Student: The target is an archaeal lipoate-protein ligase, or possibly one domain of it: MKINIPSYQQGLYKSAGGLIRVFLKEKDGKIDDILFTGDFFIFPEDSLNIMAQSLKNAALDKKIIIDTLKEVYLKENVDSPGATPEDFANAVMAATSR

The starting binder is a nanobody, numbered sequentially rather than by an antibody scheme: QVQLVESGGGLVQAGGSLRLSCAASRSDFIILLMGWYRQAPGKQRELVADIFRNGNTDYADSVKGRFTIARDNAKNTAYLQMNSLKPEDTAVYYCNAFPDDSSVAELWGQGTQVTVSS

In silico complex, binder last:
Amino acid sequence: MKINIPSYQQGLYKSAGGLIRVFLKEKDGKIDDILFTGDFFIFPEDSLNIMAQSLKNAALDKKIIIDTLKEVYLKENVDSPGATPEDFANAVMAATSR
Amino acid sequence: QVQLVESGGGLVQAGGSLRLSCAASRSDFIILLMGWYRQAPGKQRELVADIFRNGNTDYADSVKGRFTIARDNAKNTAYLQMNSLKPEDTAVYYCNAFPDDSSVAELWGQGTQVTVSS
């Protein structure tokens, strides 16, 4: 996992399934780059990368982020006990200036 | 009340090694994430490395391959092995911990000076 720390903001959110950490680079109110890390279970193995890619260029709007992640969960049949699309969205919003 | 007790800093020649330690004053609670940030004069504090309770790690690009973070969950203690030190690594290093307790804020150590001379 690679981190370009000077240009990225961080957000943390405690889900029932574990700690979610977001590294976020925003540009013009949108997600320029995003990375999910943390201490939780998620399957299939590549789910976090797919979720991050699906959010590139999305507006930093909680509802849009939730809806985008829900679509990934359905398409990829994601299993993440105790960690929901809403929890991941909360971690993204925690990384913003608000 | 919980305090983070830091040790292991100092002065070292370039190419040398140091090992930082950070121990919570209590070990009867869970820490979800432990790590180090560093701050050089006139610069913002930046993440160096951290380690989740399950052992997952993250490293800044500038230290990857040279620094190794580890933790002992039974002692709520983290260790940062810093090898191949460079003058650019000179900074105050701050231990940070994120407890699994919604009523307790993020914990910070007092900081330890690391100075790498040419």
């Amino acid at each position: 996992m690679k981190i370009n720390i000077p240009s990225y903001q961080q957000g943390l959110y405690k889900s029932a399934g574990g700690l979610i950490r977001v590294f976020l680079k925003e540009k013009d109110g949108k997600i320029d780059d995003i990375l999910f890390t943390g201490d939780f279970f998620i399957f299939p193995e590549d789910s976090l990368n797919i979720m991050a890619q699906s959010l590139k260029n999305a507006a930093l709007d909680k509802k849009i982020i939730i809806d985008t992640l829900k679509e990934v969960y359905l398409k990829e049949n994601v299993d993440s006990p105790g960690a929901t699309p809403e929890d991941f969205a909360n971690a993204v919003m925690a990384a913003t200036s608000r | 009340q919980v305090q983070l007790v830091e040790s292991g800093g100092g002065l070292v020649q370039a190419g040398g090694s140091l090992r930082l330690s950070c121990a919570a004053s209590r070990s009867d609670f869970i820490i979800l994430l432990m790590g180090w940030y560093r701050q050089a004069p006139g610069k913002q504090r930046e993440l160096v490395a951290d380690i989740f309770r399950n052992g997952n790690t993250d490293y800044a690009d500038s230290v990857k391959g040279r620094f190794t973070i580890a933790r002992d969950n039974a002692k709520n203690t983290a260790y940062l092995q810093m090898n191949s030190l460079k003058p650019e690594d000179t900074a105050v290093y701050y231990c940070n911990a994120f407890p699994d307790d919604s009523s307790v804020a993020e914990l910070w150590g007092q900081g330890t000076q690391v100075t790498v001379s040419s």

How does it sit?

Tutor: Every structure and binding change here is a computational prediction, not an observation. The nanobody lies against the target's strands. Its L32, L33 and F98 cover a patch formed by target L12, K14 and L19, and its framework L47 rests on target F23. CDR2 surrounds target R21 and reaches target T37, G38 and D39.

Student: Take D50Y+D101N. Binder D50 in CDR2 forms a salt bridge with target R21, while D101 in CDR3 has no steady contact. Do you expect affinity to go up or down?

Tutor: Far down, in the prediction, with no reliable placement of the mutant. Trading a charge partner of the arginine for a bulky ring is the likely cause, though the substitutions aren't separated. The starting design remains our template, the best so far.

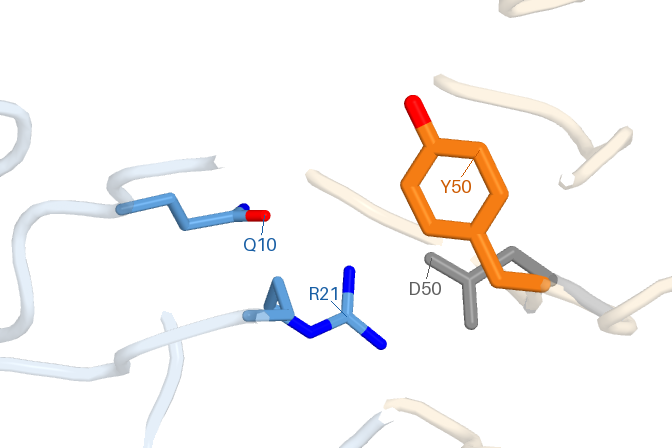
D50Y near target Q10 and R21, overlaid on the template's pose, with the old side chain gray, the new one orange and target residues blue. Here and below, any dashes link polar atoms that lie close in one sampled model; the text counts only contacts that most of the models share.

Student: Binder N54 in CDR2 lies against target D39 and hydrogen-bonds to it through backbone and side chain. True or false: N54D is predicted to bind less well than the template.

Tutor: True, far less well, and the binding mode becomes uncertain. Aspartate replaces a hydrogen-bond donor with a negative charge, which D39 probably repels.

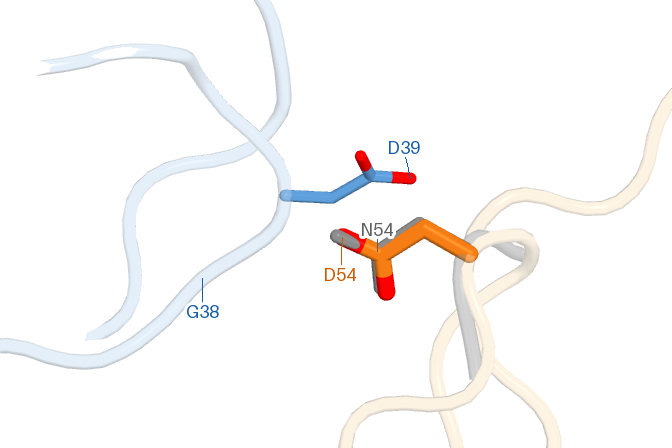
N54D overlaid on the template's pose, with target G38 and D39.

Student: Binder L32 in CDR1 packs against target K14 and L19. Does L32G strengthen binding?

Tutor: No, predicted binding gets weaker. Glycine only grazes L19. Lost packing or a more flexible loop could be responsible.

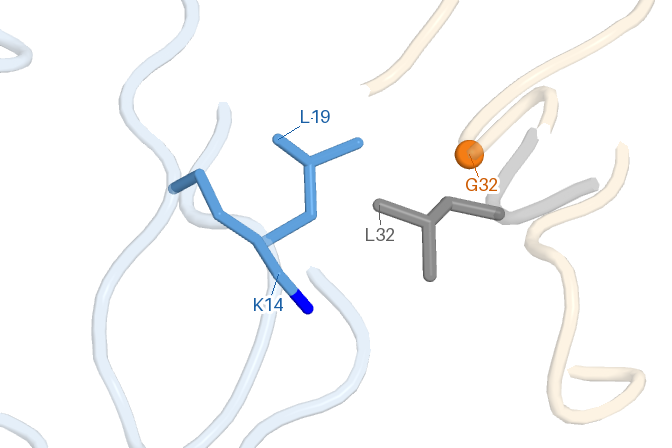
L32G with target K14 and L19.

Student: Binder R53 in CDR2 just brushes target D39. Which way does R53S push affinity?

Tutor: Down, by the model. Serine makes no lasting contact, and binder N54 loses its backbone hydrogen bond to D39. A positive charge near that aspartate may help even with little direct contact.

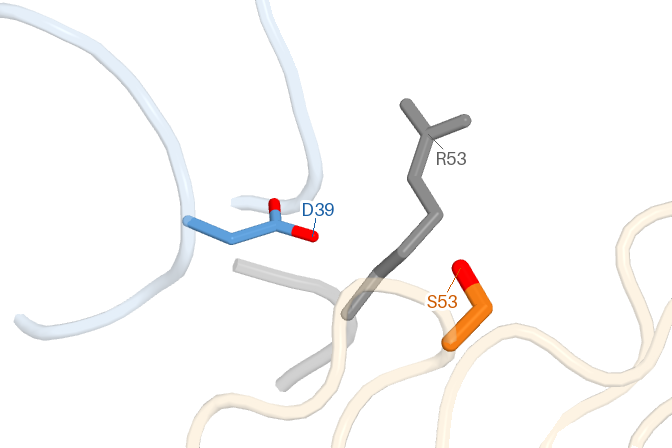
R53S with target D39.

Student: Binder F52 in CDR2 rests on target L19, R21, G38 and D39. True or false: F52H lowers predicted affinity.

Tutor: True, and by a lot; no convincing complex emerges. Histidine is smaller and more polar, so it is probably a poor cover for the leucine and the flat face of the arginine.

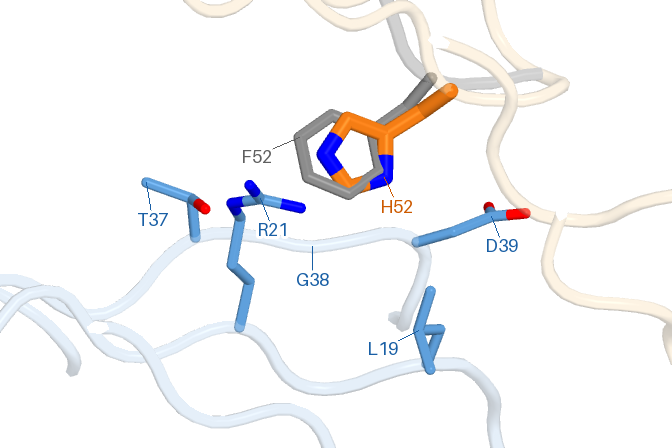
F52H with target L19, R21, T37, G38 and D39.

Student: Binder D58 in CDR2 also makes a salt bridge with target R21, and it touches target T37. Does D58P improve binding?

Tutor: No, computed binding is much weaker, and the pose is unreliable. Proline removes the charge and restricts the backbone, and either could do the damage.

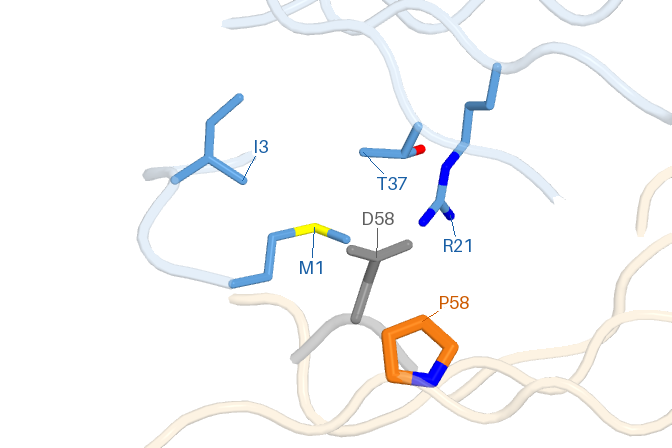
D58P with target M1, I3, R21 and T37.

Student: Now L33I+D101L. Binder L33 in CDR1 contacts target L12 and L19, and D101 has no regular partner. Up or down?

Tutor: Sharply down, the model predicts, and it cannot place the mutant with confidence. Isoleucine is as hydrophobic as leucine but branches nearer the backbone, which may spoil the fit. D101L could also contribute.

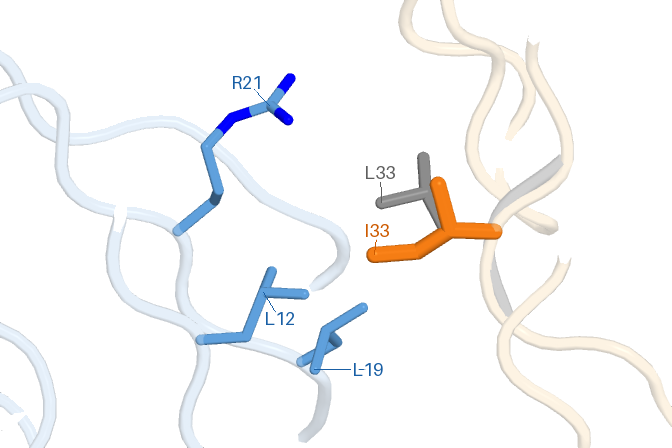
L33I overlaid on the template's pose, with target L12, L19 and R21.

Student: D50G changes only the binder's D50, the partner of target R21. True or false: it is expected to bind worse than the template.

Tutor: True, far worse, with no dependable pose. Glycine adds no bulk, so crowding can't explain this one. The missing carboxylate fits both this mutant and the tyrosine one.

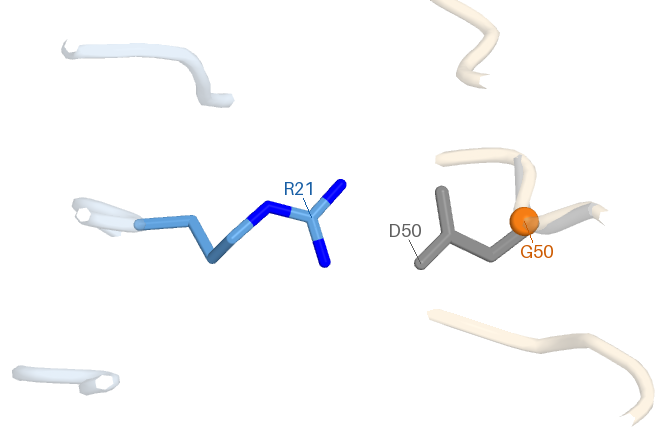
D50G overlaid on the template's pose, with target R21.

Student: Binder F98 in CDR3 sits on target L12 and L19. Does F98D tighten binding?

Tutor: No, predicted binding drops steeply and the docking is uncertain. Burying a charge against leucines is costly, which probably adds to the loss of the ring.

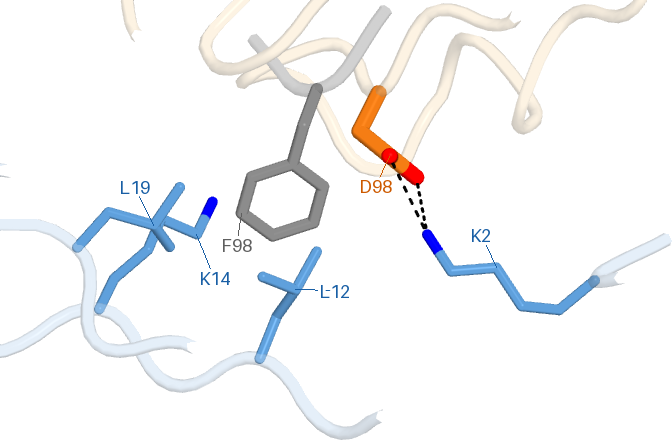
F98D with target K2, L12, K14 and L19.

Student: In L33V+Y59W, the binder's L33 starts out against target L12 and L19, while Y59 in CDR2 has no steady contact. What is your opinion, up or down?

Tutor: Far down in the model, without a trustworthy pose. Valine branches early, as isoleucine does, so this spot may need leucine's shape. But both mutants carry a second substitution, so that stays tentative.

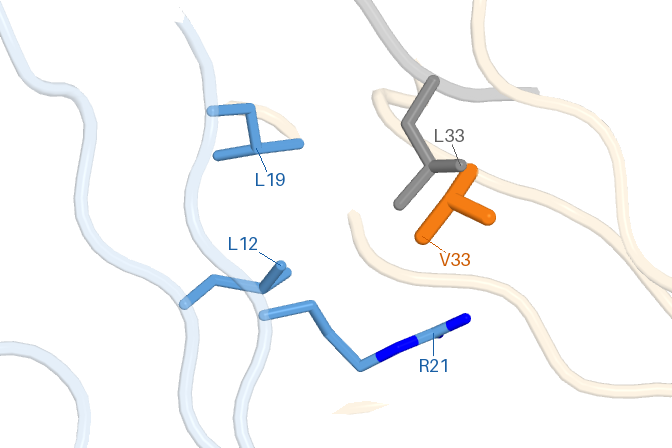
L33V with target L12, L19 and R21.

Student: Consider N54D+D100E. Binder N54 hydrogen-bonds to target D39, and D100 in CDR3 grazes target K14. True or false: predicted binding falls below the template's.

Tutor: True, far below, and the model settles on no clear arrangement. N54D does that alone, so we learn only that the longer acid at 100 doesn't rescue it.

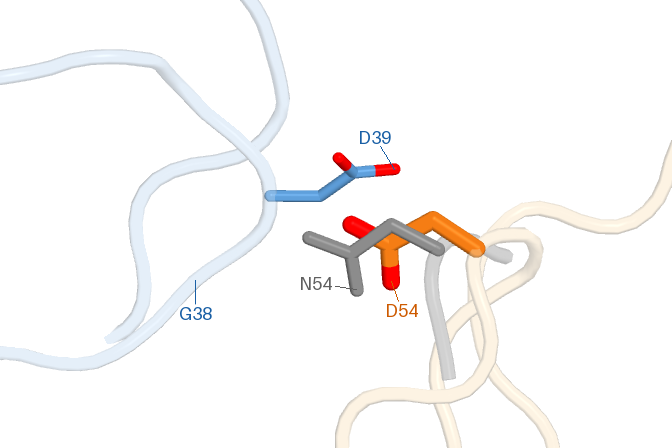
N54D with target G38 and D39.

Student: Binder P99 in CDR3 has no consistent contact with the target. Does P99F strengthen binding?

Tutor: Yes, it strengthens predicted binding, and the mutant becomes the template. The phenylalanine has no consistent contact either, and binder N54 loses its hydrogen bonds to target D39, so contacts don't explain the gain. Replacing proline may let CDR3 settle differently.

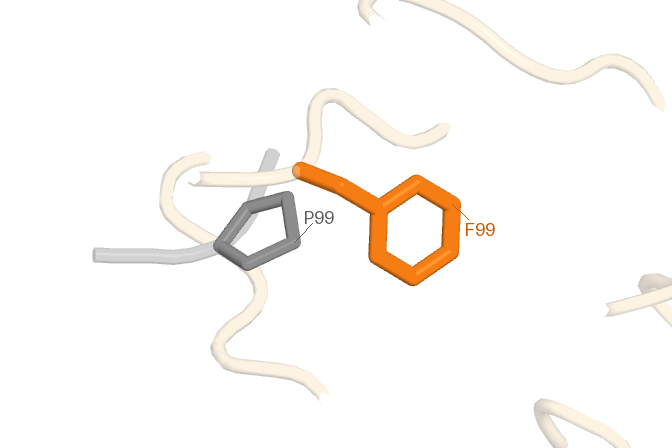
P99F, with no target residue close enough to be drawn.

Student: On this template, binder R53 still brushes target D39. Does R53S move affinity up or down here?

Tutor: Down, according to the prediction. Serine brushes D39 too, so the contacts show little difference. Losing the positive charge is a plausible reason in both backgrounds.

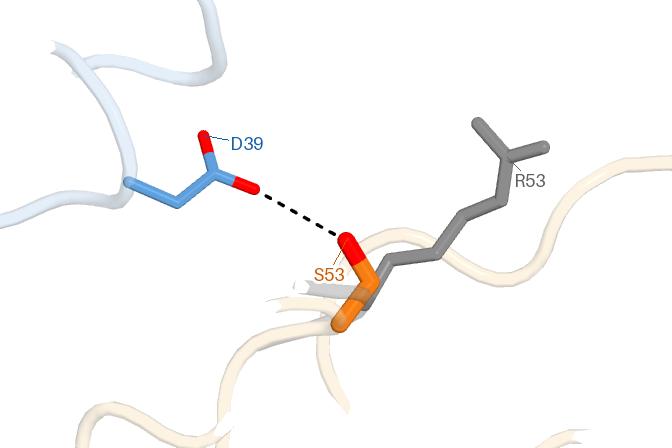
R53S with target D39.

Student: What about N54G+S103G? Binder N54 now simply leans on target D39, and S103 in CDR3 has no stable contact. True or false: the mutant is predicted to bind less well.

Tutor: False; it is predicted to bind better, and we carry both substitutions into the template. G54 makes a backbone hydrogen bond to D39, while G103 has no stable contact. Glycine may let the CDR2 turn approach D39 without the repulsion an aspartate brings, but neither substitution can take the credit alone.

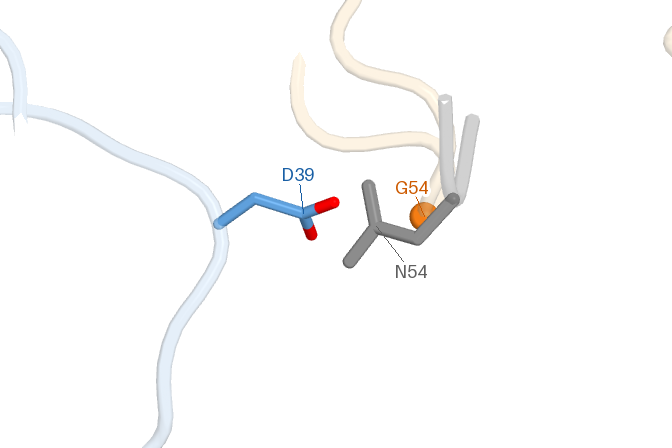
N54G with target D39.

Student: Binder L32 now packs against just target L19. Does L32G strengthen binding in this setting?

Tutor: No, modelled binding weakens. Glycine hardly reaches L19, and binder D100 stops packing against target K14. That suggests the change unsettles its neighbours.

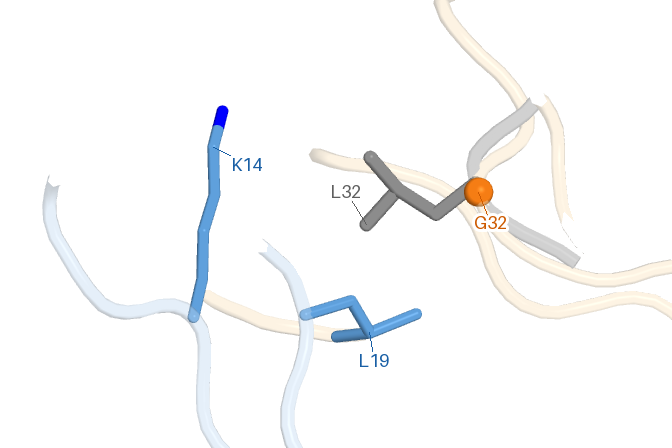
L32G with target K14 and L19.

Student: And L32S, replacing the same leucine that lies on target L19? Up or down?

Tutor: Up, by a large predicted margin, so this becomes the template. Serine hardly reaches L19 either, which means lost packing alone can't explain the glycine results. Elsewhere, binder framework Q44 gains packing against target N4 and I5 and a hydrogen bond to target S7. Perhaps a small side chain lets the binder shift without glycine's floppiness, though the local contacts don't show why.

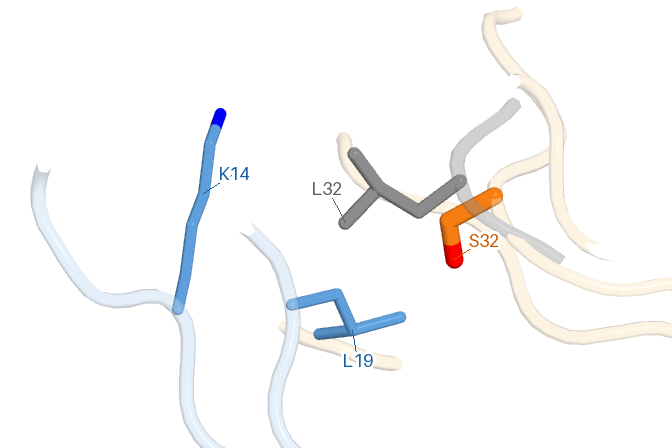
L32S with target K14 and L19.

Student: Which design is best overall?

Tutor: That one, carrying L32S+N54G+P99F+S103G. It has a confidently modelled interface and is predicted to bind far better than the start: QVQLVESGGGLVQAGGSLRLSCAASRSDFIISLMGWYRQAPGKQRELVADIFRGGNTDYADSVKGRFTIARDNAKNTAYLQMNSLKPEDTAVYYCNAFFDDSGVAELWGQGTQVTVSS

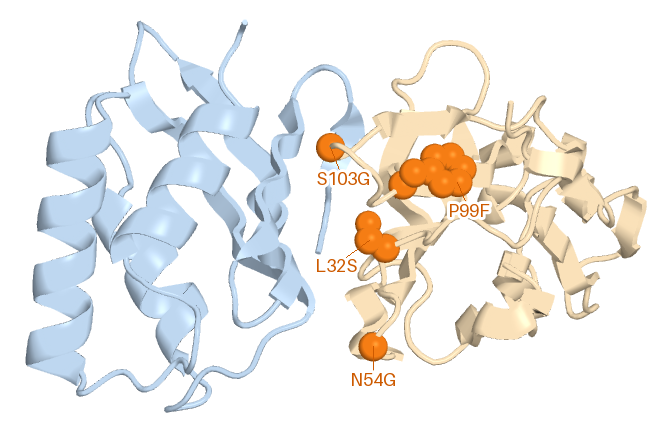
The whole final complex, with the target pale blue, the binder pale orange and side chains that differ from the start as orange spheres.

Student: So what does this target want from a binder?

Tutor: The predictions favor acids at binder positions 50 and 58 to pair with target R21, and phenylalanine at 52 over target L19 and R21. Beside target D39, they favor arginine at 53 and a neutral residue at 54, glycine in the best design, with N56 bonding to the target's G38 backbone.

They also favor phenylalanine at 98 against target L12, probably leucine at 33, serine at 32, and phenylalanine over proline at 99. Binder D100 pairs with target K14 in the final model.

That model also holds the target's N-terminal stretch. Binder R45 and L47 make backbone hydrogen bonds to target I5 and I3, as Y59 and D61 do to target M1, while binder Y37, Q44 and W108 pack against target I5. Those roles rest on the modelled structure rather than on isolated substitutions.

The predictions argue against removing either acid beside target R21, putting an acid at binder 54 or 98, and using histidine at 52, serine at 53 or glycine at 32.